Substitutions in a minibinder against an NADPH-dependent FMN reductase-like protein

The starting design is a 67-residue helical minibinder, and the modelling cannot place it reliably on its target, an NADPH-dependent FMN reductase-like domain-containing protein. Every structure and binding outcome here comes from computation rather than experiment.

Target sequence, possibly one domain of the protein: MNKPNIAVILGSIREGRAGEKVAKWFMDATKEITSAQFTLVDLKDHPLPLFADAISPAYREGKHTNPDVQAWLDSIAGADGYIFITPEYNHGVPGPLKNAVDYGYKEWNGKPIGFVGYGGVAGGARSIEHWRQIAAELQMFDVREAVLIPIVWEAFDAEGKLQNSEMHAKTANIIVEKVAKLATQLKA

Starting binder: SLLDELEEYADDPLIREMARYVKEAKAKGNKKEARFAAAYLAYYYLYYNDPDALDNMTDEEILALFS

Structure prediction before any mutation:
Amino acid sequence: MNKPNIAVILGSIREGRAGEKVAKWFMDATKEITSAQFTLVDLKDHPLPLFADAISPAYREGKHTNPDVQAWLDSIAGADGYIFITPEYNHGVPGPLKNAVDYGYKEWNGKPIGFVGYGGVAGGARSIEHWRQIAAELQMFDVREAVLIPIVWEAFDAEGKLQNSEMHAKTANIIVEKVAKLATQLKA
Amino acid sequence: SLLDELEEYADDPLIREMARYVKEAKAKGNKKEARFAAAYLAYYYLYYNDPDALDNMTDEEILALFS
């Protein structure tokens, strides 16, 4: 009732996406945290067209005319904070997640965000640094610590166990506790 | 070694823990664990000491830094 709701956004939609395994791991690794409620928001469930609105989202009044976009906006507006599970595509943010983010402005304002990255050897780090710049424009408060899952195509064994899962889990729990604390403080 | 120095002297406790973990994984012969931990450590080291190098290094060069 008084716990913040944190949306864990699965930020990829490609076929065979590694992000599904990362999200499953993350939710399991953080399930004992009781300072917040966590809702998985799978971007694949939100069929958003490429952003082409004539009016900046910052000035949008009322509901969006596309019901799929409005459902997405309702999802993110209802959260008190966020964790993005995000790949690194071409040293940057993934297009589908950036597109989804671009539909909102006020829905993001004043809320904390943390990151779970994955990709090649840098583990999504470059994507996350771009996300921090984007979050700053959206007037969000990012958490410094990030989960970075390097070489993601080799990171999970046949049983779905993440390589170095204990090390990653320590970082994940730090992120979640900080996002939850900030969300509680900022919504008051 | 750089790994030894990070384990002992890095200000960031996550970096110290990762350096220890890489060394322990190598000692156990767990090459896959060591490689993944080394990549994570390389990101943090380069980010704080030479962020331009991170943008200019190949994956193989980054992975080799603490391999």

Each mutant is built on the current lead, meaning the best design so far, and compared with it. All substitutions are in the binder.

1. Against the target, the Y48->F form is predicted to perform better than the starting design. The binder now takes up a defined position, with F48 in helix 3 lying against target R144. Dropping the hydroxyl may help the ring rest along the arginine, but there is no reliable earlier placement to compare. This mutant becomes the current lead.

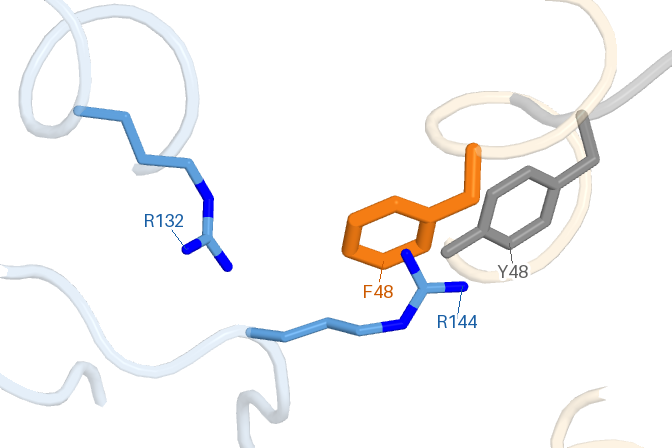
Y48->F near target R132 and R144, with the old side chain in gray, the new one in orange and target residues in blue. The close-ups each come from a single predicted structure, whose polar contacts are dashed; the text counts only contacts that most of the models share.

2. The F36->K variant is predicted to bind far less tightly than the current lead. F36, in helix 3, covers target P150, I151, E154, A155 and Q163, and with lysine there the binder can no longer be placed with confidence. A flexible, charged side chain probably suits this partly nonpolar patch poorly, even with E154 nearby. F36 stays.

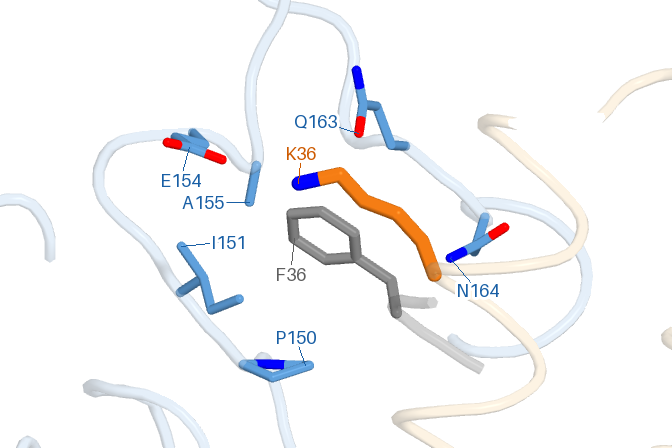
F36->K beside target P150, I151, E154, A155 and Q163.

3. Here Y43->F with D59->E sharply lowers predicted binding. In the current lead, Y43 in helix 3 contacts target V121, A122 and A125, while D59 in helix 5 touches V121 and forms a salt bridge with target R126. The mutant has no dependable binding position. Glutamate keeps the charge but is longer, which might upset the bridge, though the two effects cannot be separated. The pair is dropped.

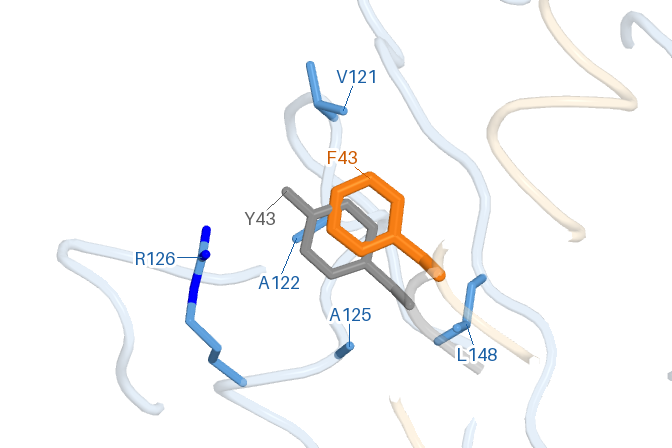
Y43->F with target V121, A122, A125 and R126.

4. The form carrying E33->A, Y47->S and D55->Y is predicted to perform far better than the current lead. In helix 4, D55 has no stable partner, whereas Y55 lies against target R126 and hydrogen bonds to its backbone and to target H130. In helix 3, Y47 leans on target E129 and R132, while S47 only grazes A125 and E129. Position 33 keeps its backbone hydrogen bond to target N164. Elsewhere, binder L54 gains a backbone hydrogen bond to R126, binder A37 trades its bond to N164 for contact with target M167, and binder K32 stops resting on target E154. The new tyrosine is a plausible contributor, but the gain belongs to the set, and all three carry forward.

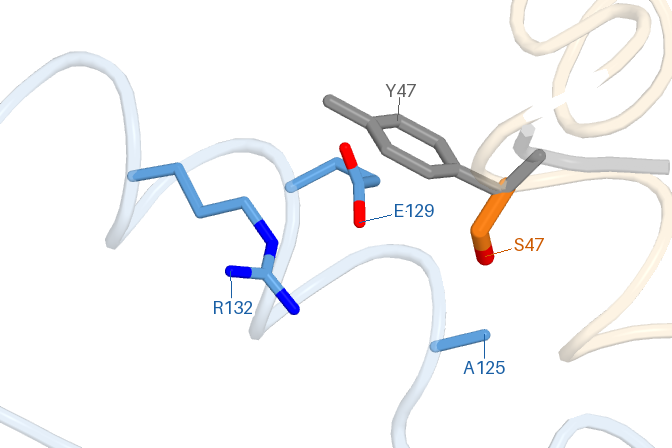
Y47->S next to target A125, E129 and R132.

5. With L14->K and Y55->R, the modelled complex is much weaker than that of the current lead. L14 in helix 2 sits against target E145 and T171, whereas lysine only brushes target K170, T171 and I174, bringing a like charge toward K170. R55 loses the tyrosine's contacts with target R126 and H130, perhaps because the two arginines repel, and the backbone bond from binder L54 goes too. Neither substitution is kept.

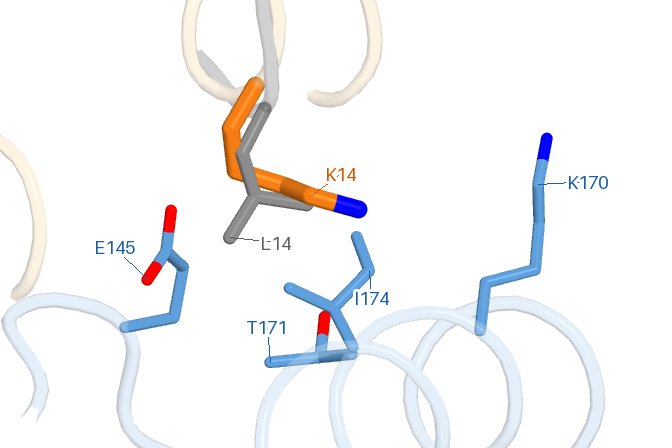
L14->K among target E145, K170, T171 and I174.

6. Here Y43->F with F48->Q raises predicted binding. F48 rests against target R132 and R144, while glutamine stays against R144 and hydrogen bonds to both its side chain and its backbone. F43 keeps target V121 and A122 but gives up A125, which binder L54 picks up. Binder Y55 now lies against target H130 instead of hydrogen bonding to it. The amide's new bonds are a likely reason for the gain, though they are not tested alone. Y43->F also appears in mutant 3, so a poor combination need not rule out each of its members. Both substitutions join the current lead.

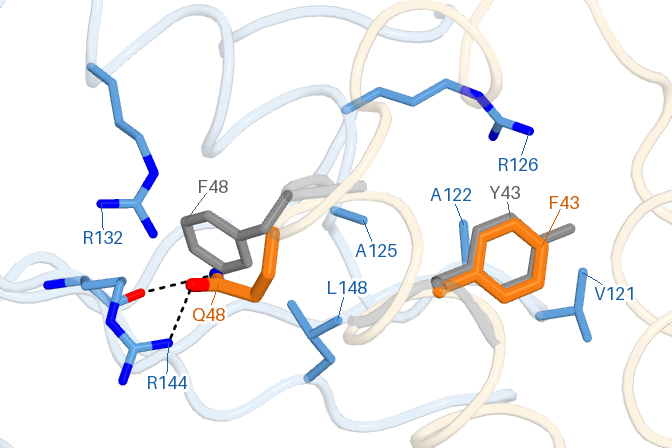
Y43->F and F48->Q with target V121, A122, A125, R132 and R144.

7. Against the target, the A37->L form is expected to perform on a par with the current lead. A37 in helix 3 touches target M167, and leucine reaches target N164 as well. Binder Y21, however, loses its hold on N164 and meets target K170, while binder E17 gains contact with M167. The extra bulk seems to redistribute contacts for no net benefit, and A37 stays.

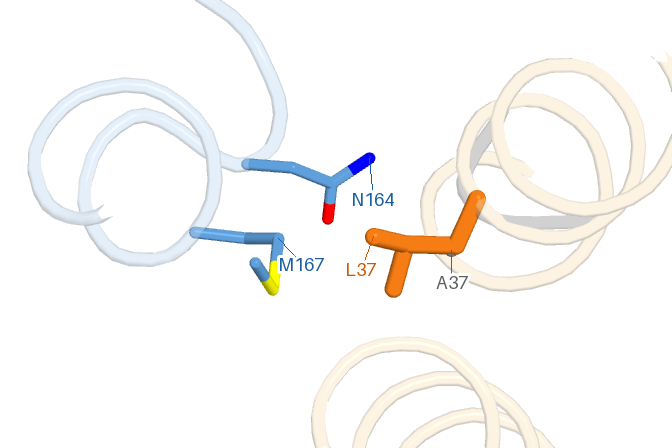
A37->L beside target N164 and M167.

8. The variant with Y44->F and D59->Y is computed to bind less tightly than the current lead. Position 44 in helix 3 keeps target E145 but loses A146. Y59 contacts target V121, A122 and R126, replacing the salt bridge to R126 with a hydrogen bond. Binder Y55 regains its bond to target H130, while binder L54 loses its bond to R126. The added surface may not make up for the lost charge pair, although either substitution could be responsible. Both are dropped.

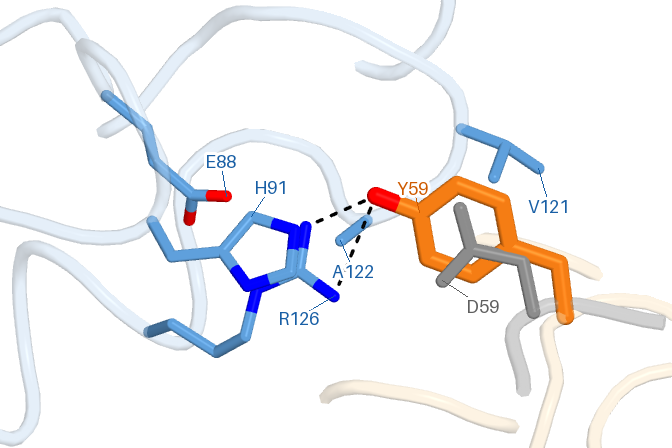
D59->Y near target H91, V121, A122 and R126.

9. Together, E17->D, F36->S and F43->Y keep predicted binding about steady. In helix 2, D17 preserves the salt bridge to target K170 without the glutamate's close packing. S36 only skims target P150, Q163 and N164, while Y43 recovers target A125 and binder K32 settles against target E154. Losing the broad F36 contact costs surprisingly little. The other changes may compensate, but the ring appears dispensable in this combination. The current lead is unchanged.

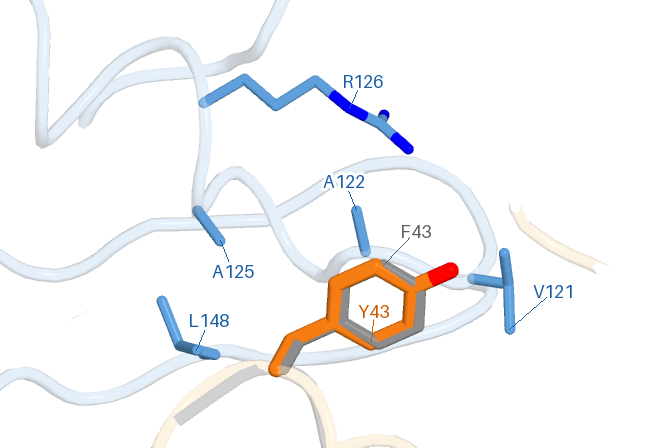
F43->Y with target V121, A122, A125 and R126.

10. The form with L14->Y and Y21->S is predicted to perform far worse than the current lead. Y14 keeps target E145 and I174 but loses T171. Y21, also in helix 2, hydrogen bonds to target N164 and lies across N164 and M167, whereas serine scarcely reaches M167. Binder A37 also loses M167, and binder Y40 loses target V147, suggesting that the disturbance spreads to helix 3. Neither substitution is kept.

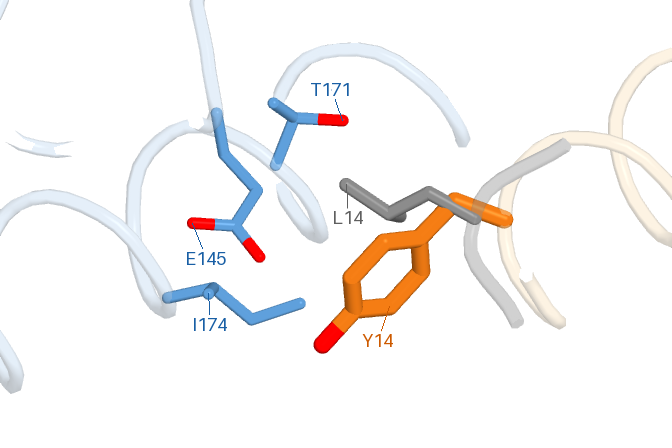
L14->Y beside target E145, T171 and I174.

11. With Y44->H and L54->F, the complex is expected to hold together far less tightly than that of the current lead. H44 hydrogen bonds to the backbone of target A146 but leaves E145. F54 keeps target A125 and R126 and adds E129, yet loses the backbone bond to R126. Its neighbor, binder Y55, also comes away from R126. The larger ring may push helix 4 out of place, though the histidine could share the blame. The pair is dropped.

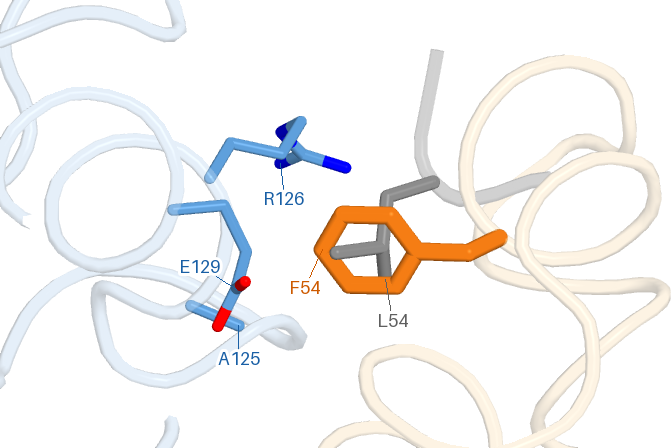
L54->F next to target A125, R126 and E129.

12. Here Y21->R greatly lowers predicted binding. Arginine keeps contact with target M167 and forms a salt bridge with target E166, but the tyrosine's hydrogen bond and packing with target N164 disappear, and binder A37 loses M167. As a single substitution, this directly supports tyrosine at this position. A new salt bridge apparently cannot replace the fit of the ring and its hydroxyl, so Y21 stays.

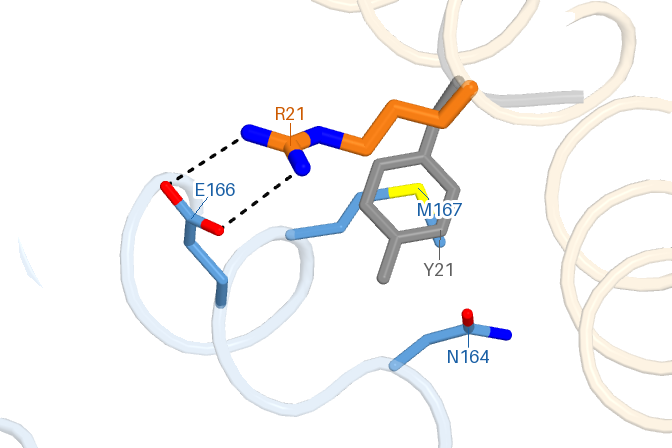
Y21->R with target N164, E166 and M167.

13. Against the target, the form with Y21->D, F36->Q and S67->Q is computed to perform worse than the current lead. D21 touches target M167 but misses N164, and binder A37 again loses M167. Q36 swaps the ring's broad contact for hydrogen bonds to the backbone of target P150 and I151. Position 67, at the binder's end, has no lasting contact either way. Losing Y21 is the likeliest cause given mutant 12, but it is not isolated here. None of the three is kept.

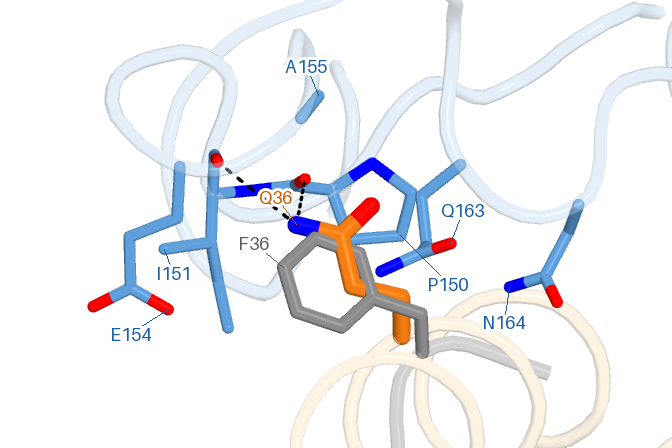
F36->Q among target P150, I151, E154, A155 and Q163.

14. The variant with A33->S and F36->H is predicted to bind about as tightly as the current lead. S33 adds a side-chain hydrogen bond to target N164, while binder Y21 loses its own bond to that residue. H36 retains most of the phenylalanine's footprint and hydrogen bonds to target E154 and the backbone of target P150. Polar groups must shed water to make such bonds, which may explain why they bring no net gain. The current lead stands.

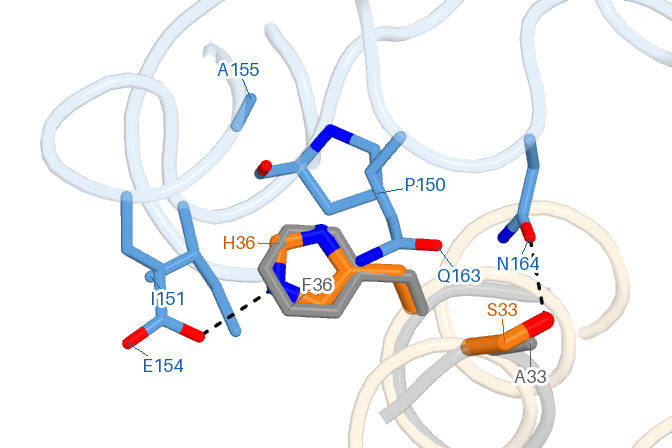
F36->H and A33->S near target P150, I151, E154, Q163 and N164.

15. Here L14->S with P51->N lowers predicted binding. Leucine sits against target E145, T171 and I174, whereas serine makes only glancing contact with E145 and I174. Position 51 in helix 4 just brushes target E129 in both forms, and binder Y44 gains contact with target L148. The lost leucine packing is the more plausible cause, and neither substitution is kept.

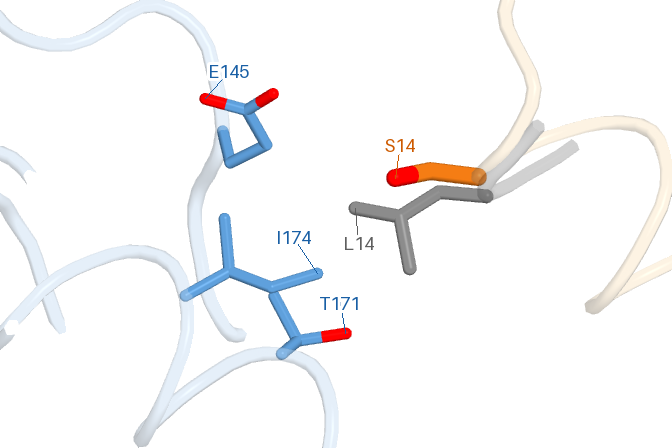
L14->S beside target E145, T171 and I174.

The best design overall is mutant 6, which differs from the start by E33->A, Y43->F, Y47->S, Y48->Q and D55->Y. It has a confidently modelled interface and is predicted to bind far better than the starting design.

Final binder: SLLDELEEYADDPLIREMARYVKEAKAKGNKKAARFAAAYLAFYYLSQNDPDALYNMTDEEILALFS

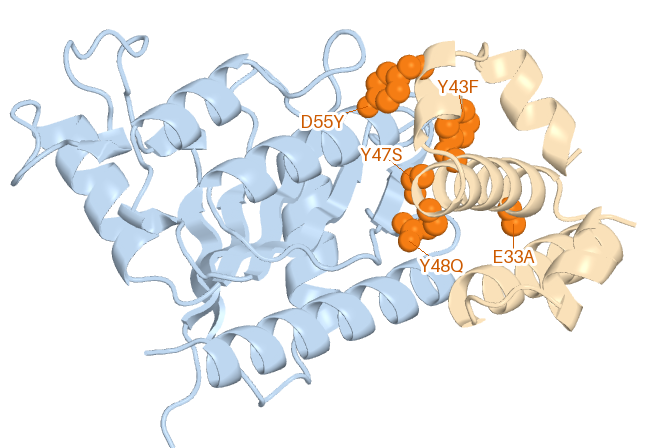
The whole final complex, with the target in pale blue, the binder in pale orange and side chains that differ from the start as orange spheres.

For this target, the predictions favor an interface centered on binder helix 3. Y40, which is never varied, hydrogen bonds to target T171 and the A146 backbone and contacts V147, L148, M167 and H168. Binder F43 covers target V121 and A122, and binder Y44 lies against target E145 and A146. The best combination also has a small residue at 47 and a glutamine at 48 that hydrogen bonds to target R144. Position 36 is more permissive, accepting histidine or serine in the combinations tried, but lysine is strongly disfavored.

On helix 2, the predictions favor leucine at 14 against target T171 and I174, an acidic residue at 17 for target K170, and tyrosine at 21 across target N164 and M167. On helices 4 and 5, they favor aliphatic L54, aromatic Y55 and short, acidic D59 gathered around target R126. Every mutant that replaces L14, Y21, Y44, L54, Y55 or D59 has weaker predicted binding, although only Y21 is tested alone. The models therefore argue against giving up these side chains, even for a new salt bridge or a larger contact surface.